# Minibinder design review: a Kordiimonas NUDIX hydrolase

The target is a NUDIX hydrolase from Kordiimonas.

Target sequence: MSDPKLTKRTELYAHTYLRVVEDRYDHEEEELRYLVKEDPDFSVVGAVTEGGKVLMLRQFRPGPGRFCFDMPAGMIDPGDTALETAHKELLEETGYVAAEMTLVAETYVSAYSTARKHIFLARGCTPIQAPEEEENVVAEPVLMDVEDFIALVRAEPIIDLDCALILADSLGHKLF

Starting binder: MKEKVKEFLKKRGIDPDADYFYAKAKEGGKEIYYFGVPYTDKNKKSYILYIDIEANLLFELKLK

The predicted pose of the binder on its target:
Amino acid sequence: MSDPKLTKRTELYAHTYLRVVEDRYDHEEEELRYLVKEDPDFSVVGAVTEGGKVLMLRQFRPGPGRFCFDMPAGMIDPGDTALETAHKELLEETGYVAAEMTLVAETYVSAYSTARKHIFLARGCTPIQAPEEEENVVAEPVLMDVEDFIALVRAEPIIDLDCALILADSLGHKLF
Amino acid sequence: MKEKVKEFLKKRGIDPDADYFYAKAKEGGKEIYYFGVPYTDKNKKSYILYIDIEANLLFELKLK
């Protein structure tokens, strides 16, 4: 059947990185109402170093309220491409540059967010500088042997599991 | 590095024989080959310039 039609969007809250709207839709003589997070798209990077190690972050995440393992990632600024953002965030968060950057998937982040996630695999990554320090960010890069990465993905909730599973598959490990 | 890329670097005030690293990207089955060229400008700000083998600028990243 055809999609419901958006008829009205009302901003309910707006702050630096959190924007909430109410969306109204017409569907088969019904009005539907939703709270939606209006988020920019972002890029996420599954990275492997030139030496064959997986390059991740150990980062405090205020949602979970704990340190999590996650992937280099960042919002796509207006005018930037997903590819540019992938390189930028890898460099800023880890200090590494990639020899190969492959777009492998695009997916939705949440049923209640506008954001699409652009998933890249990066290969041949080498360090060129220290990671950048950023306000309100508590993070460090972590290098893992492939076996430790696989064990982590099986054992813990991690941020961006979809990217992690695609990376694992590219390394010859189909986990699910 | 092709002569076109070296000419682009020279116009930018970047040493055309500067160190660089080779890179590629794949999107939708298409491959793009390019160079990452670290350099420092006259204001002592450092960048990596990403430029393809035909001297088209892709993007530029700021270094610390």

All structures and binding changes here are computational predictions, not laboratory measurements.

## 1. F21R

Binder F21, on the first strand, rests against V97 in a target loop. Under F21R, predicted affinity moves downward. The arginine still reaches V97 and hydrogen-bonds to target T126, but binder K24 and K26 lose backbone hydrogen bonds to target A99 and M101, and K26 loses its salt bridge to target E100. The weakened strand pairing probably outweighs the gains, so the starting binder remains the current lead.

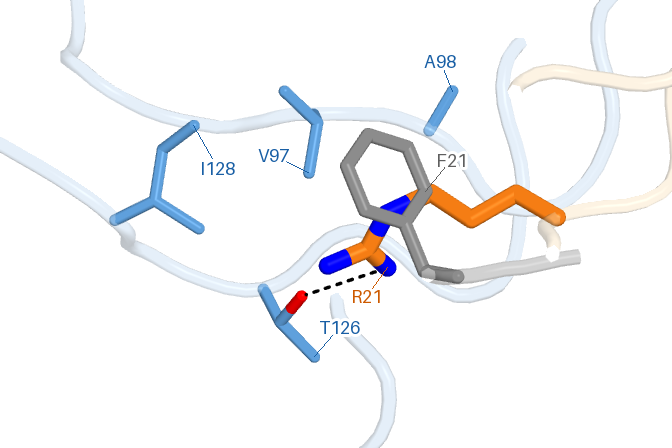
F21R near target V97, A98, T126 and I128, with the old side chain gray, the new one orange and target residues blue. Each close-up shows one of several predicted models, with close polar atoms joined by dashes; the discussion ignores those that don't recur across predictions.

## 2. A23H, K24H, A25M, L63Y

Binder A23, A25 and L63 contact target A99, L83 and L91 respectively, while K24 lies against E100 and pairs its backbone with A99 and M101. For this mutant, predicted binding is lower.

H23 spreads across target H87 and A98 to E100 and bonds to the M101 backbone, M25 adds L103, and Y63 adds I128. However, H24 loses its backbone pairing, and binder K26 loses its bonds to E100 and M101. The added bulk may disturb the strand's fit, though no single substitution can be blamed.

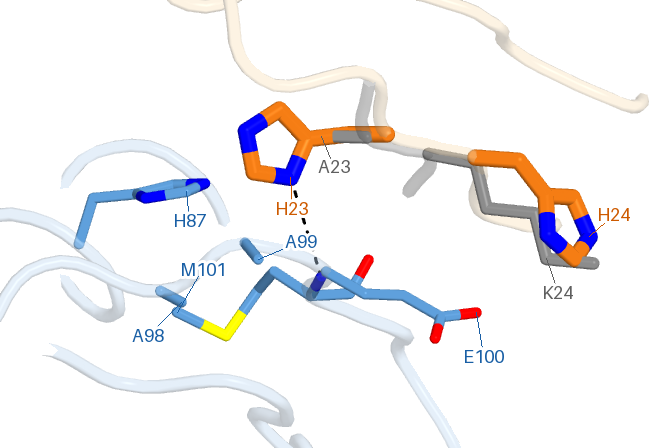
A23H and K24H near target H87 and A98 to M101, with the old binder laid onto the new pose.

## 3. K26H, K64N

Binder K26 pairs its backbone with target M101 and L103, touches T102 and forms a salt bridge with E100. The terminal K64 contacts target E132 and makes a backbone hydrogen bond to Q129. Against the current lead, this mutant wins on predicted affinity, and both substitutions carry forward.

H26 keeps the pairing and the T102 contact without the salt bridge, which therefore seems dispensable. N64 leaves E132, settles against Q129 and adds a hydrogen bond to the A130 backbone. A short amide may suit this loop, but either substitution could account for the gain.

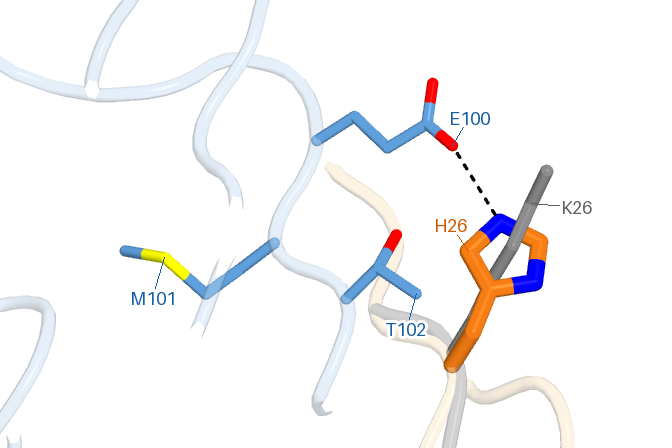
K26H beside target E100, M101 and T102.

## 4. F21R

In the updated lead, binder F21 still lies against target V97. Checked in silico, F21R looks like a downgrade. The arginine keeps that contact, but binder I48 loses target I128 and binder L63 loses target L91. A flexible, charged side chain may support the surrounding hydrophobic contacts less well than a ring.

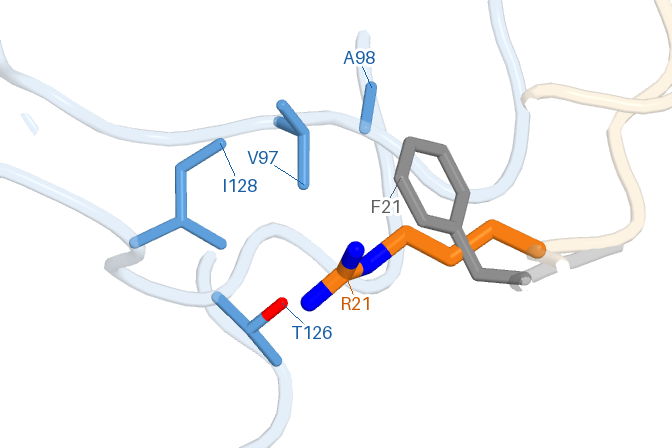
F21R near target V97, A98, T126 and I128.

## 5. E27D, K62I

Binder E27 leans on target L103, while K62 only grazes L91 and E132. Under E27D and K62I, modelled affinity falls. I62 is as peripheral as the lysine, and D27 hardly reaches L103. Shortening the side chain while keeping its charge plausibly suits this nonpolar patch poorly, although K62I may contribute.

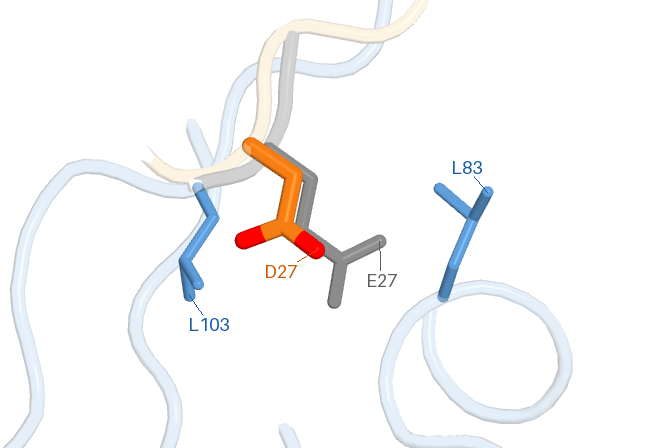
E27D near target L83 and L103.

## 6. A23I

Binder A23 makes only slight contact with target A98 and A99. For A23I, predicted binding is about steady, and the lead is unchanged. Isoleucine extends toward target H87 and E100, but all its contacts stay light, suggesting room here with little reward for filling it.

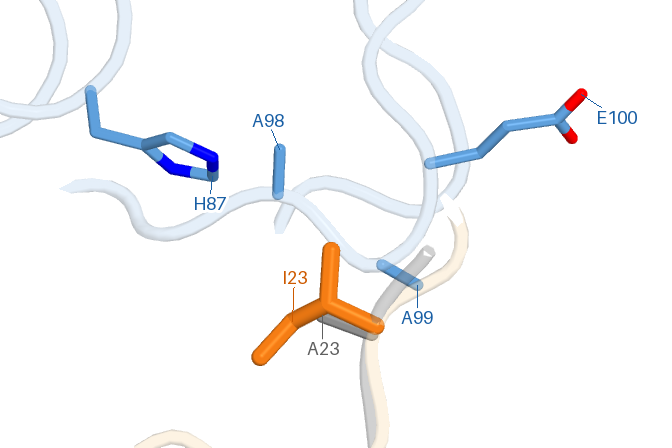
A23I near target H87, A98, A99 and E100.

## 7. F21Y, F59M, L61V, N64V

Binder F21 covers target V97, and N64 holds Q129 and A130. On the fourth strand, F59 meets target helix residues E84 and H87, and L61 meets H87, K88 and L91. Against the current lead, this mutant loses heavily on predicted affinity.

No reliable bound arrangement emerges, so new contacts cannot be read. Losing a ring and shortening a leucine could loosen the hold on the helix, but the substitutions cannot be separated.

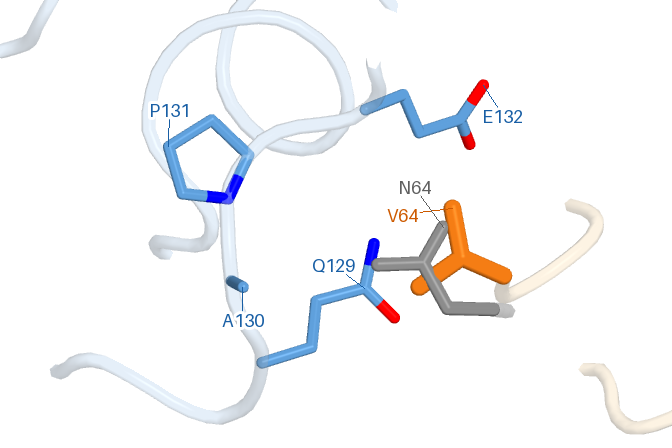
N64V near target Q129, A130, P131 and E132.

## 8. E27S, L63I

Binder E27 contacts target L103, and L63 contacts target L91. Checked computationally, the pair looks like a major downgrade. S27 still meets L103, but I63 only brushes L91 and Q129, and binder I48 loses target I128. A new salt bridge from binder K24 to target E100 does not compensate. Isoleucine's earlier branch may fit L91 poorly, and serine offers little nonpolar surface; either could matter.

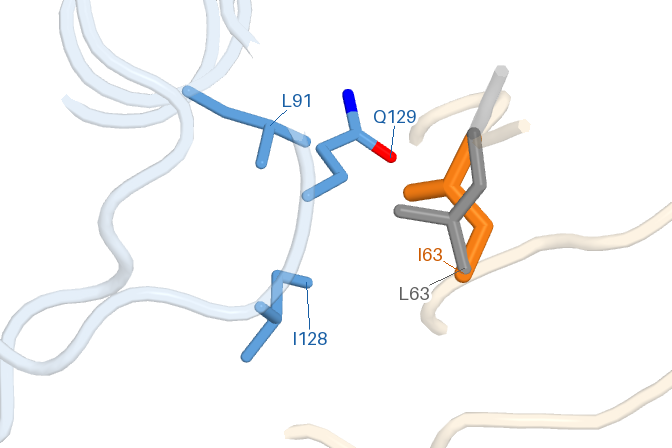
L63I near target L91, I128 and Q129.

## 9. E27V

Binder E27 sits at the end of the paired strand, against target L103. Under E27V, predicted affinity moves upward, and this mutant becomes the current lead. Valine touches the same residue, so the contact pattern alone does not explain the gain. It probably helps by replacing a charge beside leucine with a nonpolar, strand-favoring side chain, which neither aspartate nor serine provides.

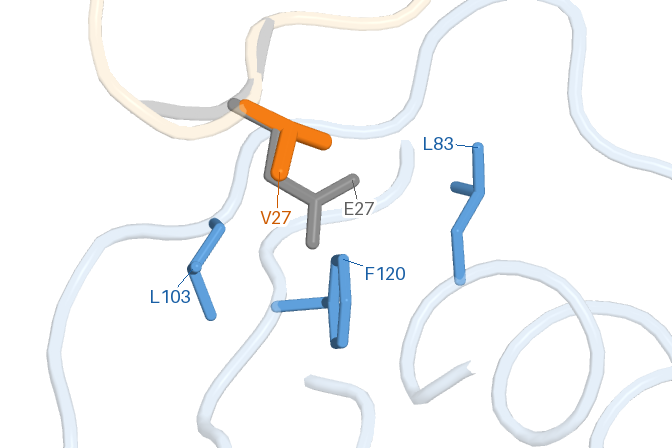
E27V near target L83, L103 and F120.

## 10. I48A, F59L

Binder I48, on the third strand, lightly touches target L91, V97 and I128, while F59 lies against E84 and H87. For this mutant, predicted binding is far lower, and the model cannot place the binder with confidence. Both substitutions remove hydrophobic bulk, which may undermine the interface or the binder's own fold. F59 is also replaced in mutant 7, but never alone.

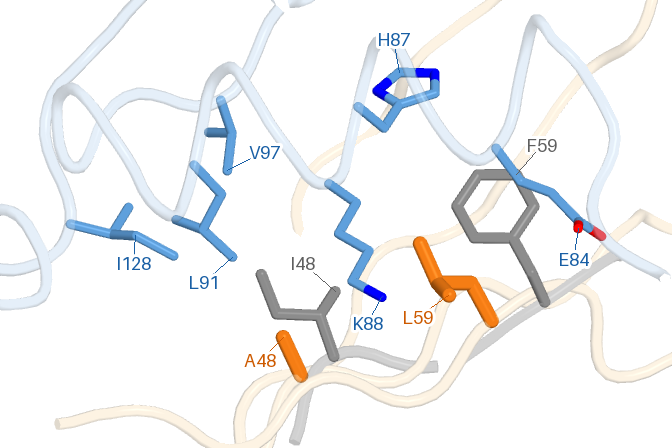
F59L and I48A near target E84, H87, K88, L91, V97 and I128.

## 11. K10V, A23I, G28D, D41N

Binder K10 in the helix, G28 in a loop and D41 on the second strand have no persistent target contacts; A23 skims target A98 and A99. Against the current lead, this mutant wins on computed affinity, and all four substitutions are kept.

V10 and N41 stay off the interface, I23 makes only light contacts, and D28 sits near the like-charged target E106. Binder A25 gains target M101 and V27 gains target L83, so the strand may seat more snugly. A23I alone was neutral earlier, and the source of the gain is unresolved.

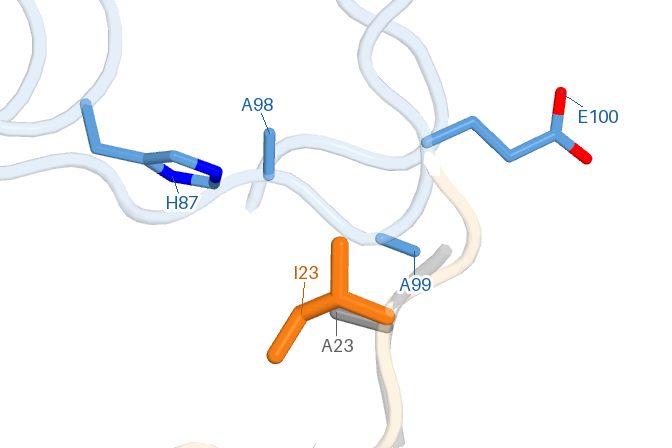
A23I near target H87, A98, A99 and E100.

## 12. D19E, H26K, V27E, N64K

Binder D19 has no lasting target contact. H26 pairs with target M101 and L103, V27 touches L83 and L103, and N64 holds Q129 and A130. Checked in silico, this mutant looks like a large step down.

E19 stays clear and K26 keeps the pairing, but E27 loses L83, K64 trades the A130 bond for contact with E132, and binder A25 loses target M101. Three substitutions reverse the changes from mutants 3 and 9, which likely explains the drop.

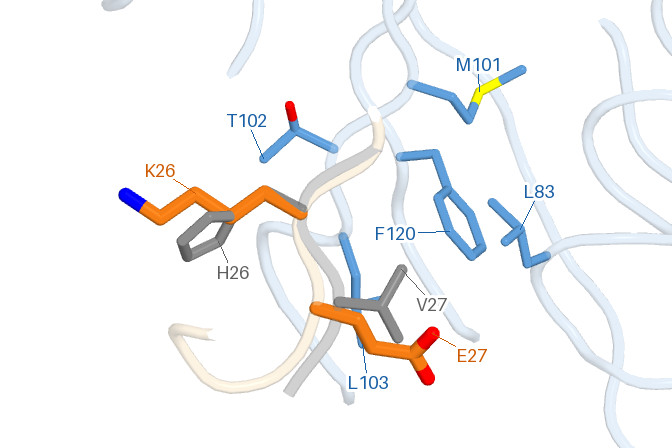
H26K and V27E near target L83, M101, T102, L103 and F120.

## 13. R12N, F21R

Binder R12, in the helix, makes no consistent target contact, while F21 rests on target V97. Under R12N and F21R, predicted affinity drops sharply, and no dependable complex is modelled. F21R is the likelier cause given its earlier results, though R12N is not tested alone.

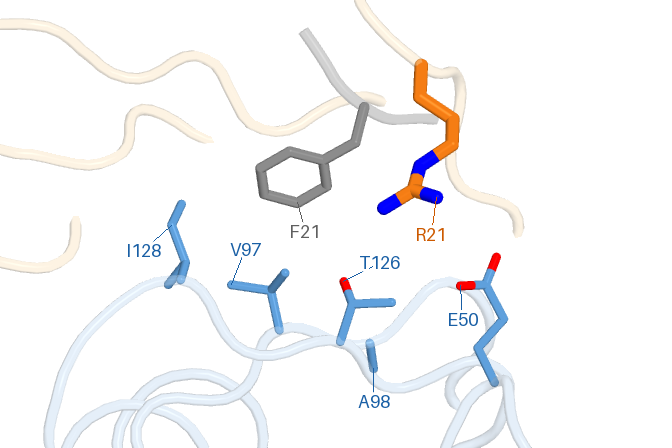
F21R near target V97, A98, T126 and I128, with the mutant laid onto the earlier design's pose.

## 14. F21R

Here binder F21, the partner of target V97, is the only residue changed. For F21R, predicted binding is much lower, again with no trustworthy placement. This substitution is thus enough for a large loss in the current lead, suggesting that the ring matters more than its modest contact implies.

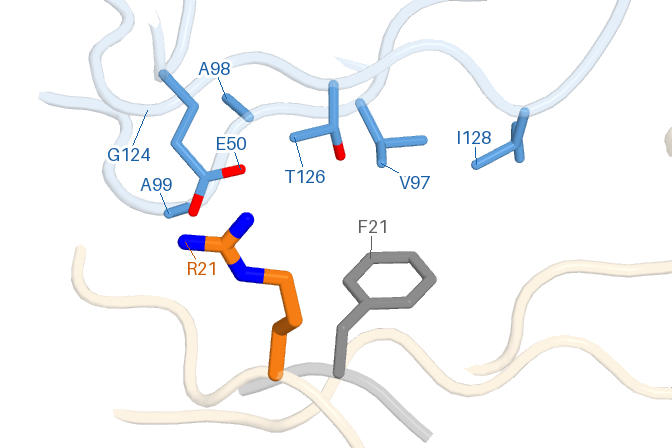
F21R near target V97, A98, A99, G124, T126 and I128.

## 15. F21R, Y50F

Binder F21 contacts target V97, and Y50, on the third strand, just reaches H87 and V97. Against the current lead, this mutant loses by a wide margin on predicted affinity.

R21 touches target A99 and hydrogen-bonds to T126 and the backbones of V97 and G124, while F50 only grazes H87. Binder A25, Y34 and L63 lose their packing against target M101, H87 and L91 respectively. The arginine's polar bonds appear to come at the expense of the wider fit.

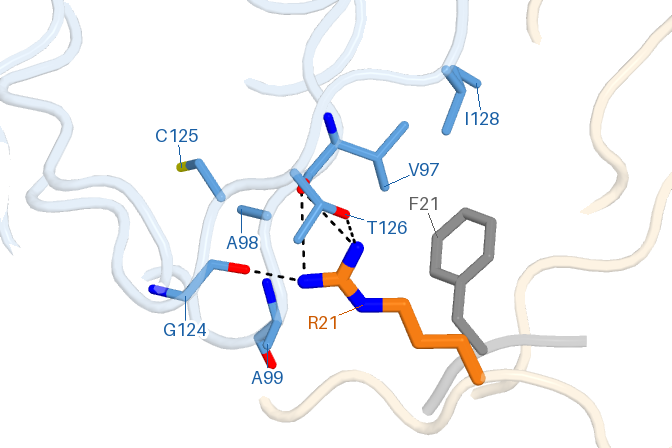
F21R near target V97, A99, G124 and T126.

## 16. F8V, Y50F

Binder F8, in the helix, has no regular target partner, and Y50 lightly meets target H87 and V97. Checked computationally, the pair looks like a wash and is not kept. V8 stays off the interface, and F50 sits more firmly against H87. The tyrosine hydroxyl seems unnecessary, which points to F21R as the main problem in mutant 15.

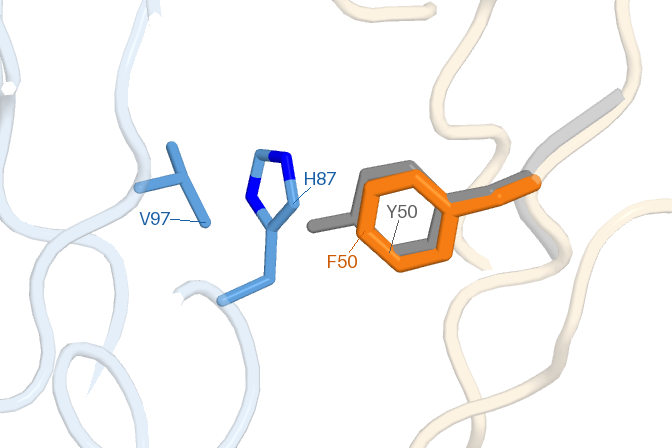
Y50F near target H87 and V97.

## 17. L57I

Binder L57 lies in a loop without sustained target contact. Under L57I, predicted affinity hardly moves, and the lead stands. I57 also stays clear of the target, consistent with a conservative change outside the interface.

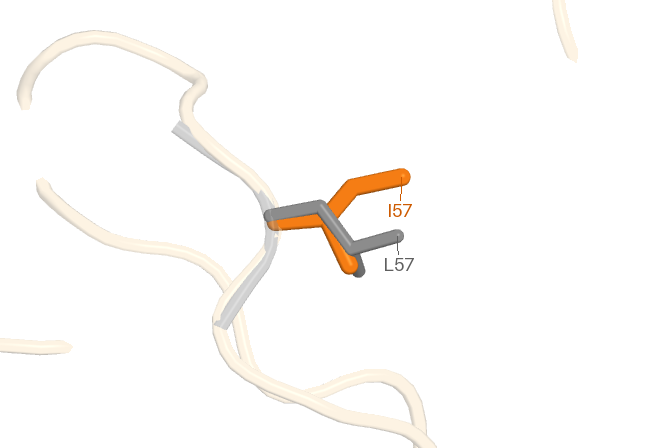
L57I, with no target residue close enough to be drawn.

## What the predictions favor on this target

The best design is mutant 11, carrying K10V, A23I, K26H, E27V, G28D, D41N and K64N. Its interface is confidently modelled, and it is predicted to bind far better than the starting binder.

Final binder: MKEKVKEFLVKRGIDPDADYFYIKAHVDGKEIYYFGVPYTNKNKKSYILYIDIEANLLFELKLN

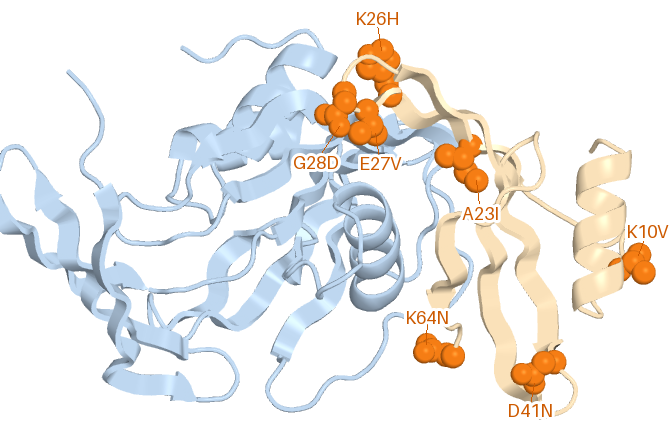
The final complex, with the target pale blue, the binder pale orange and side chains that differ from the start as orange spheres.

The predictions favor a binder strand whose positions 24 and 26 pair through the backbone with target A99, M101 and L103. A salt bridge to target E100 appears optional. Beside target L83 and L103, position 27 does best with nonpolar valine, the only substitution that helps on its own.

Against the target helix, the favored design keeps aromatic Y34 and F59 at H87, and leucines 61 and 63 at L91. Binder F21 covers target V97, I48 meets I128, and N64 hydrogen-bonds to Q129 and A130. Apart from F21, support for these choices comes from modelled contacts and combined substitutions.

The clearest thing to avoid is arginine at binder position 21, even when it adds hydrogen bonds. The predictions also disfavor acidic residues at 27 and, less certainly, crowding positions 23 to 25 together or trimming the hydrophobic side chains at 48, 59 and 61.